Designing a minibinder against a bacterial cupin domain

The target was a bacterial cupin type-2 domain-containing protein, and the binder was a miniprotein of 80 residues.

Target sequence: MPFKIVRWDQSIPPTPSELQTQLIKEGLFPYDWSNAPGDTYAPHVHDYDKVVVVVSGSITWVLPETNQTIETQAGDRIELPRGTWHAAEVGAQGVKCLEGHIV

Starting binder sequence: SRAETIARLREIAPGGITLVSAYDPEALAEALEKKFPAVSAEPHDDGTATITVDLEAMTDREVRTFYLIISRLANPEADA

Backbone model:
């Protein structure tokens, strides 16, 4: 799975059920999580591939190996391959996400 | 090992497996039944679903895959 950002491009905001249904159709089993405004994740790495879709709020992904900083908001999606070093910073409104691992 | 994975599954859900989703636990339960023939799911009116699984009917690969999925669904955590 390559690293990829997919932006929400519809005029109607996404609904949580719509986002969950889309991930399930892709063969994933998503679970939801949330963080408070300003929460951070120190740089780390996973041994699994994952997809994260923002349901509400925002979270910014920081990729130190490629010097990228990428903000995602409601409807936006990050496809994060295993072995990718990353940090994250939660936006001023907090964040709610759906996450699925590729097994 | 298979035995270790089964032991971990029993620790997660000693009284059975209950799915909780903020959005649609029935859709998750139906997807699990489709992926794993040894799984059956009963949705409830309170937005949860009970999962019954015959671990002895699963292959080693199915047990491992099921564990990876269920451990996240049963104990979701933020992990950016």
């Amino acid at each position: 799975m390559p690293f990829k950002i997919v932006r929400w491009d519809q005029s109607i905001p996404p609904t949580p059920s719509e986002l969950q249904t889309q991930l399930i159709k892709e063969g994933l089993f998503p679970y939801d999580w949330s963080n408070a405004p300003g929460d951070t994740y120190a740089p780390h790495v996973h041994d699994y591939d994952k997809v994260v879709v923002v349901v509400s709020g925002s979270i910014t992904w920081v990729l130190p190996e490629t010097n990228q900083t990428i903000e995602t908001q409601a409807g936006d999606r990050i496809e994060l391959p295993r072995g990718t070093w990353h940090a994250a910073e939660v936006g001023a409104q907090g964040v709610k996400c759906l996450e699925g691992h590729i097994v | 090992s298979r035995a270790e994975t089964i032991a971990r599954l029993r620790e997660i859900a000693p009284g059975g497996i209950t799915l909780v989703s903020a959005y649609d636990p029935e859709a998750l339960a139906e997807a699990l039944e489709k992926k794993f023939p040894a799984v059956s799911a009963e949705p409830h009116d309170d937005g949860t679903a009970t999962i019954t699984v015959d671990l002895e009917a699963m292959t080693d690969r199915e047990v491992r895959t099921f564990y990876l999925i269920i451990s996240r669904l049963a104990n979701p955590e933020a992990d950016a």

The site ran from a target helix bearing P16, Q20 and I24, across the loop residue F29, to a sheet bearing Y31, D32 and W33. Beyond these lay a pocket lined by Y41, H44, H46, K50, W61 and H86. In the starting model, binder residues 21 to 24 met the target helix and D32, the binder's second and third helices gathered around F29, and its C-terminal tail reached into the pocket.

All structures and effects described here came from computation, and none was measured in the laboratory. Each trial mutated the best design so far, called the parent, and was compared with it.

Trial 1. A22K, in the binder's first strand, left predicted binding essentially unchanged. The lysine kept the backbone hydrogen bond to target D32 and also lay against that residue, but formed no salt bridge with it. A bond made by the main chain can survive a change of side chain, which may explain the tolerance. The mutation was not retained.

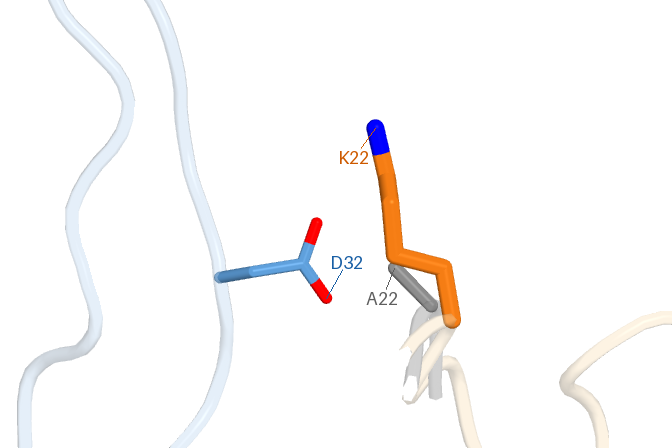
Binder mutation A22K beside target D32, with the old side chain in gray, the new one in orange and the target in blue. Throughout, dashed lines are the polar contacts of just the one model drawn; the description keeps to bonds found in a majority of the models.

Trial 2. A22E in the first strand and I69F in the third helix together scored below the parent. E22 formed a salt bridge with target K96, but also brought its negative charge close to target D32. F69 kept the isoleucine's contact with target F29 and reached P30 and Y31, while losing V103. Nearby, binder L28 came away from F29 and binder F36 moved against it. Either charge repulsion or the rearranged packing could have been responsible, and both mutations were discarded.

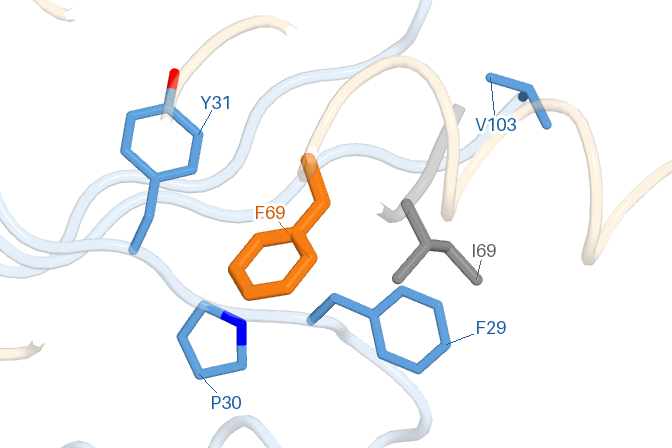
The I69F mutation with target F29, P30, Y31 and V103.

Trial 3. R72P in the third helix, combined with E77R in the tail, was predicted to stabilize the complex. Proline rested on target Y31 and H101 as the arginine had, and position 77 only grazed target Y31 and W33 with either side chain. The contacts therefore offered no explanation, and the gain could not be assigned to one mutation. Proline restricts the backbone and might have helped to orient the tail. The double mutant became the parent.

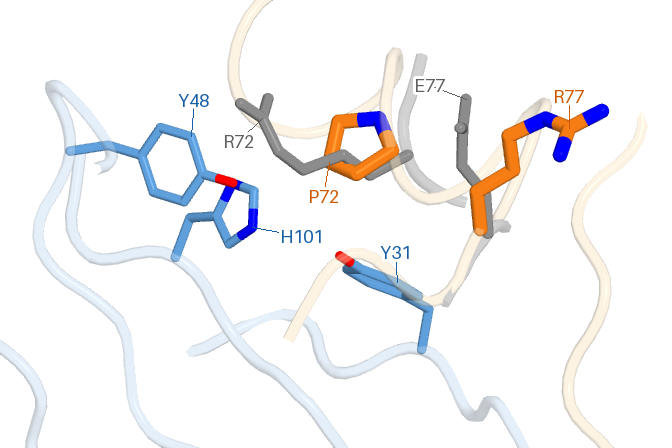
R72P and E77R near target Y31, Y48 and H101.

Trial 4. A31I, in the second helix, scored far below the parent and was rejected. The alanine had touched target F29, and the isoleucine touched both F29 and I24. Additional hydrophobic contact is useful only where there is room for it. The bulkier, β-branched side chain may have crowded this junction or suited the helix less well than alanine.

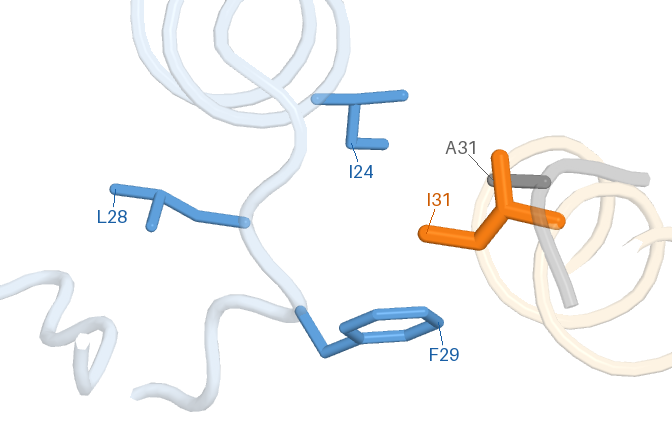
A31I facing target I24, L28 and F29.

Trial 5. With I69R, the binder was predicted to bind much worse. Isoleucine had spanned target F29 and V103, whereas arginine met only F29. Farther along the binder, P76 lost its contact with target Y31, and A80 lost a backbone hydrogen bond to target H46. A charged group was probably a poor match for this nonpolar patch. Notably, both replacements tried at position 69 gave up V103. The parent kept its isoleucine.

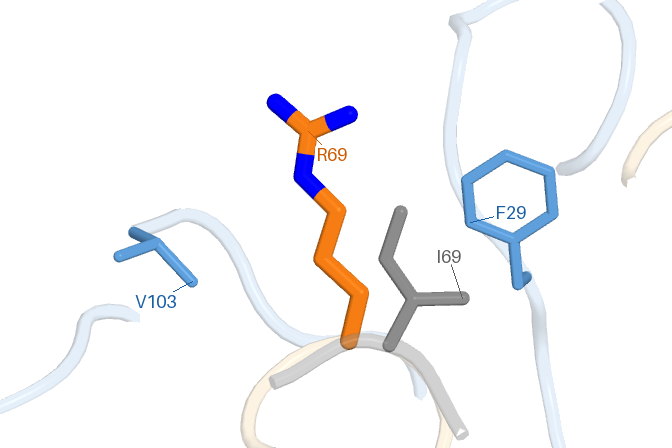
I69R alongside target F29 and V103.

Trial 6. A49L, in the binder's third strand, scored above the parent. Neither alanine nor leucine made a persistent contact with the target, so the effect was presumably indirect, perhaps through packing within the binder. The region around the first strand did adjust: binder Y23 gained target S17 and left V55, while binder S21 and A22 lost their hydrogen bonds to target Q20 and D32. These shifts did not readily account for the gain. A49L was carried forward.

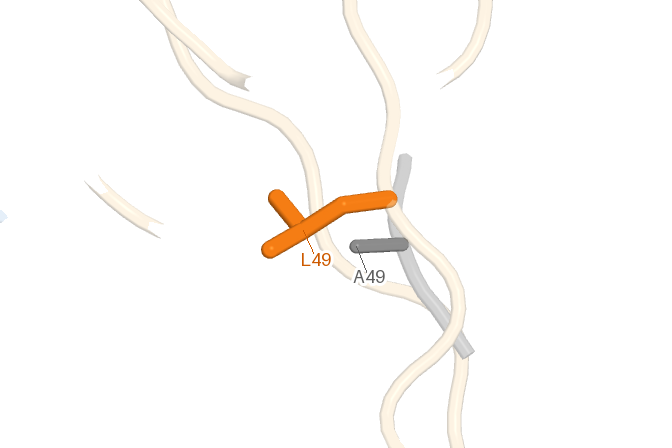
A49L, with no target residue near enough to be shown.

Trial 7. A78Q, in the tail, was predicted to destabilize the complex. Alanine had lain against target W33. Glutamine instead hydrogen-bonded to the backbone of target S34 and leaned on Y41, to which its own backbone also bonded. The new polar interactions apparently did not repay the loss of the tryptophan contact, possibly because such groups must first shed bound water. Alanine was kept.

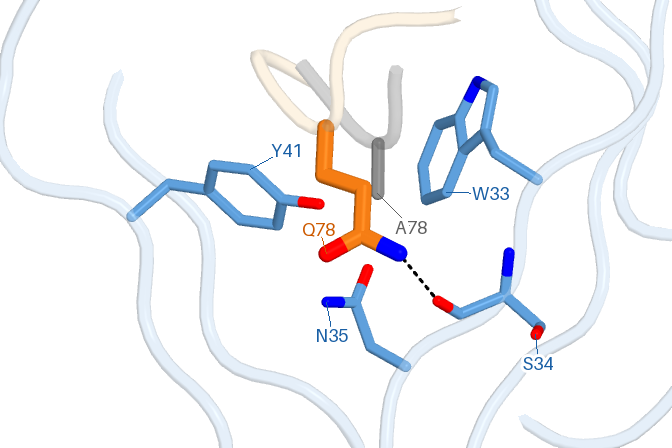
A78Q among target W33, S34, N35 and Y41.

Trial 8. Y23R, in the loop after the first strand, scored well below the parent, a large loss. Tyrosine had packed against target P16, S17, Q20, D32 and L98, with a backbone hydrogen bond to Q20. Arginine gained a salt bridge to D32, but lost S17, L98 and the hydrogen bond. This suggested that a broad aromatic ring reaching L98 was worth more here than a complementary charge. The mutation was dropped.

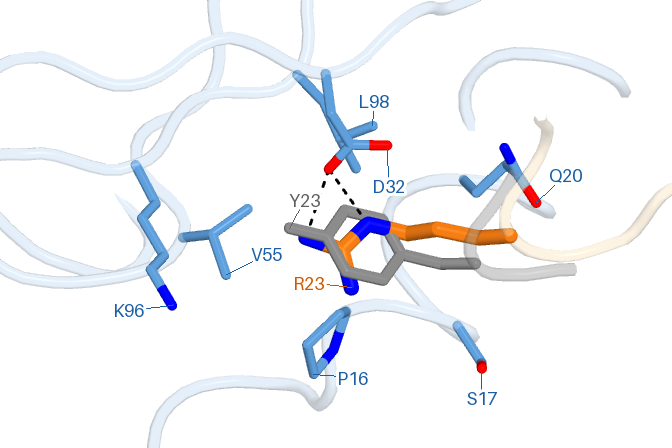
Y23R surrounded by target P16, S17, Q20, D32, V55, K96 and L98.

Trial 9. L32V, in the second helix, was predicted to bind worse than the parent. Both side chains touched target F29, although binder P76 lost its contact with target Y31 in the mutant. Valine is shorter than leucine and less favorable in a helix, so it may have supported the packing around F29 less well. Leucine remained in place.

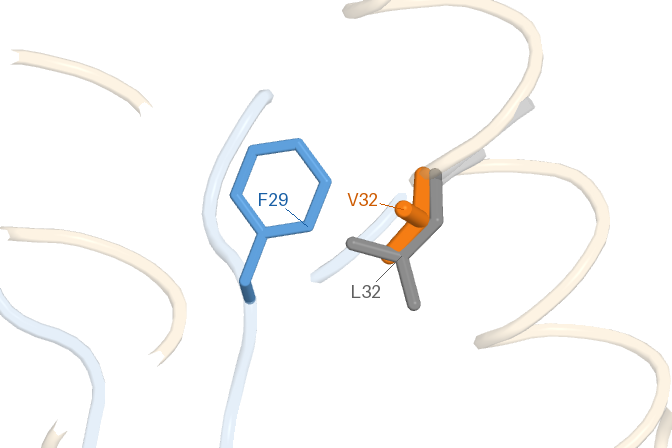
L32V next to target F29.

Trial 10. The tail mutation D79E scored below the parent and was not adopted. In this parent, the backbone of D79 hydrogen-bonded to target H46 and K50, but that of E79 bonded only to K50. Binder Y23 also lost its contact with target D32, although S21 regained its bond to target Q20. Since the charge was unchanged, the longer acidic side chain may have altered how the tail sat in the pocket.

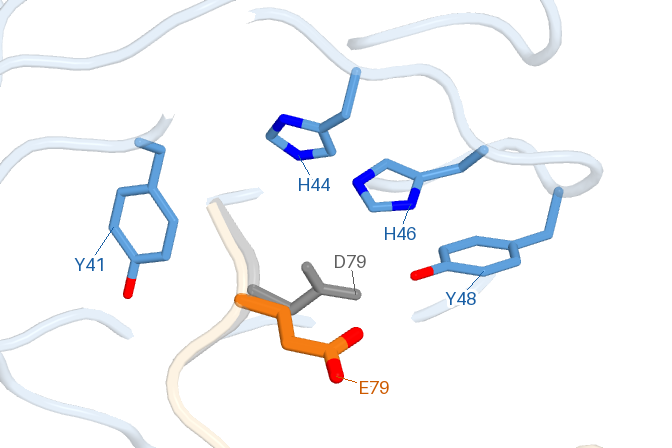
D79E near target Y41, H44, H46 and Y48.

Trial 11. D24A, in the loop beside binder Y23, was predicted to stabilize the complex. The aspartate had hydrogen-bonded to target T21 and, through its backbone, to Q20. Alanine gave up the T21 bond, kept the backbone bond and packed against Q20. A carboxylate is costly to remove from water, so a methyl group may have been the more economical neighbor for the target helix. This design became the parent.

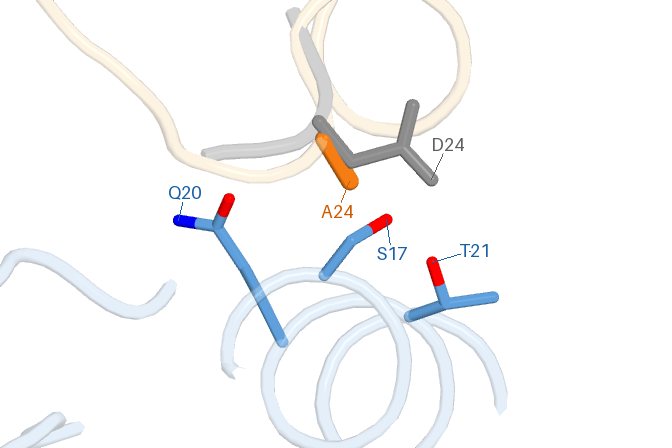
D24A against target S17, Q20 and T21.

Trial 12. D79I scored level with the parent. The backbone at position 79, by then bonded to target H44 and H46, bonded to K50 instead. The negative charge thus appeared dispensable, consistent with a residue that interacted through its main chain. Isoleucine lost the H46 bond just as glutamate had, so that loss alone could not explain trial 10. The aspartate was retained.

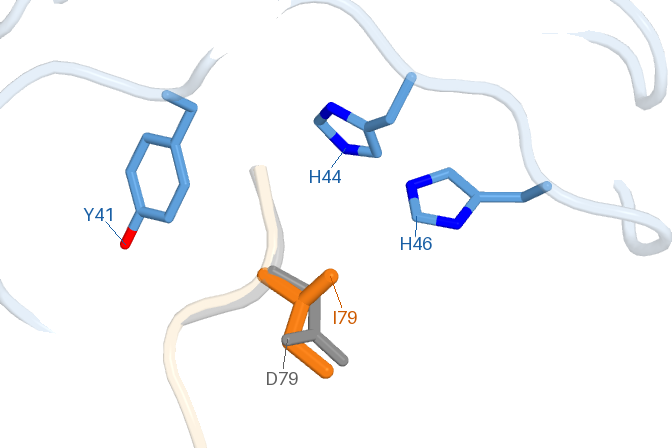
D79I with target Y41, H44 and H46.

Trial 13. Y23W was predicted to neither stabilize nor destabilize the complex appreciably. Tryptophan preserved the contacts with target P16, D32 and L98 and the backbone hydrogen bond to Q20, while exchanging packing on Q20 for packing on V55. Set beside Y23R, this supported a preference for an aromatic side chain, with no evident reward for a larger ring system. Tyrosine stayed.

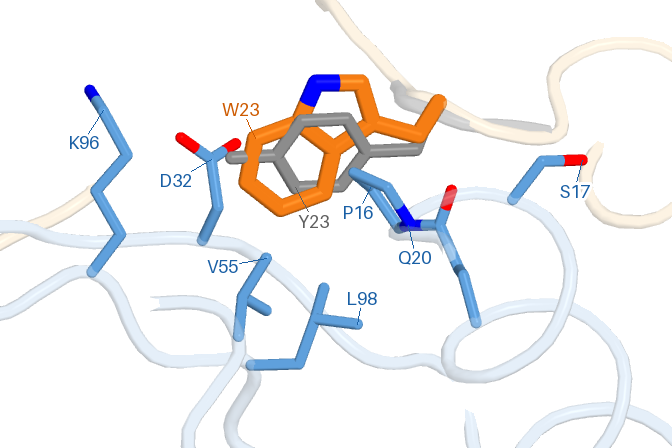
Y23W amid target P16, S17, Q20, D32, V55, K96 and L98.

Trial 14. A24G in the loop and L28R in the second helix together scored far below the parent. In the parent, A24 had rested on target Q20, and binder L28 on target I24 and F29. The mutant could not be placed reliably on the target, so its contacts were unknown. Glycine might have loosened the loop, and arginine might have disrupted the hydrophobic patch, but these effects could not be separated. Neither mutation was kept.

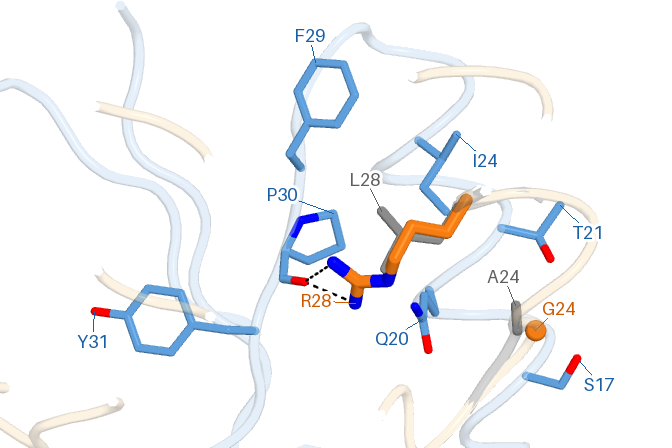
A24G and L28R with target S17, Q20, T21, I24, F29, P30 and Y31.

Trial 15. A78T made no appreciable difference to predicted binding. Threonine stayed against target W33 and added a hydrogen bond to target E99, while binder D79 gained a salt bridge to target K50. Unlike glutamine in trial 7, this small side chain preserved the tryptophan contact, which may be why it was tolerated. The added polar interactions brought no net benefit, and the parent was unchanged.

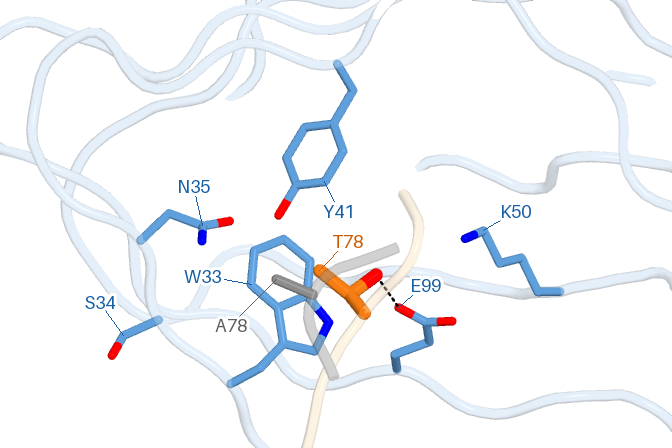
A78T near target W33, S34, N35, Y41, K50 and E99.

Trial 16. The pair L28T and P72F, in the second and third helices, was predicted to bind worse. Threonine scarcely reached target I24 and F29, which the leucine had covered. Phenylalanine kept the proline's contact with target Y31 and added H101. Weaker hydrophobic packing at position 28 was a plausible cause, but removal of the proline could also have contributed. The pair was set aside.

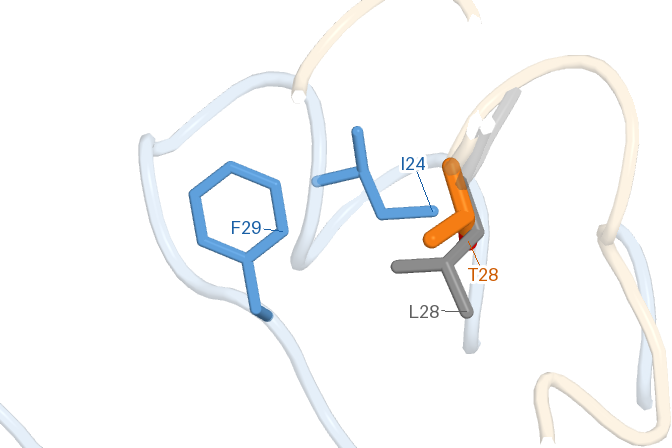
L28T opposite target I24 and F29.

Trial 17. R77Y, in the tail, scored about the same as the parent. Arginine had only brushed target Y31 and W33, whereas tyrosine packed against Y31. Exchanging a positive charge for an aromatic contact had so little effect that this position was probably peripheral to the interface. Arginine was retained.

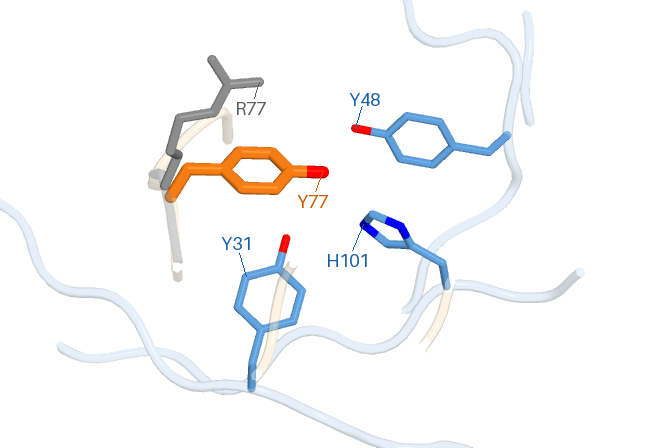
R77Y beside target Y31, Y48 and H101.

The best design was the one obtained in trial 11, carrying D24A, A49L, R72P and E77R. It scored far above the starting design, and its interface was predicted with confidence.

Final binder sequence: SRAETIARLREIAPGGITLVSAYAPEALAEALEKKFPAVSAEPHDDGTLTITVDLEAMTDREVRTFYLIISPLANPRADA

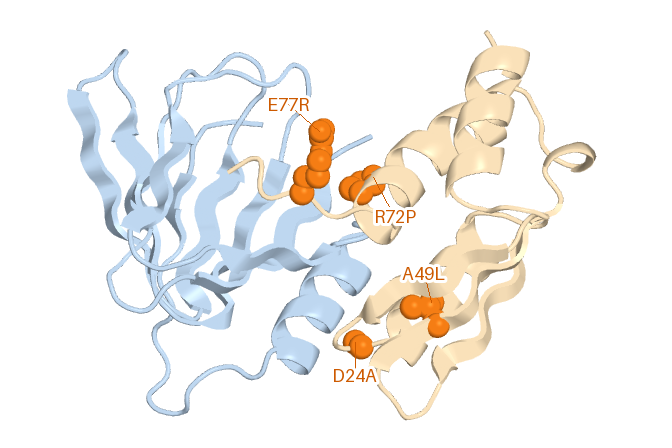
The final complex, with the target in pale blue, the binder in pale orange and the side chains that differ from the start as orange spheres.

Against this target, the predictions favored a binder that engaged three regions. Between target P16, Q20, D32 and L98, they favored an aromatic residue at binder position 23, either tyrosine or tryptophan, followed by alanine at 24, with both backbones bonded to Q20. Around target F29, they favored closely fitted nonpolar side chains: leucine at binder positions 28 and 32, alanine at 31, and isoleucine at 69 reaching to V103. Binder P72 and L73 continued this surface over target Y31, although the proline was only ever introduced together with E77R.

In the tail, the predictions favored a small residue at 78 lying on target W33, while positions 77 and 79 accepted quite different side chains. The terminal A80, which was never varied, sat against target W33, Y41 and W61 and bonded through its backbone to H44, H46, K50 and H86. Away from the interface, leucine at binder position 49 was preferred to alanine.

The changes to avoid, by these predictions, were arginine at binder position 23 or 69, added bulk at 31, valine at 32, glutamine at 78 and glutamate at 79. Replacing binder L28 with a polar residue was also suspect, though it was tested only in pairs. Throughout, a new salt bridge or hydrogen bond was a poor guide to predicted binding, especially when it came at the expense of existing nonpolar packing.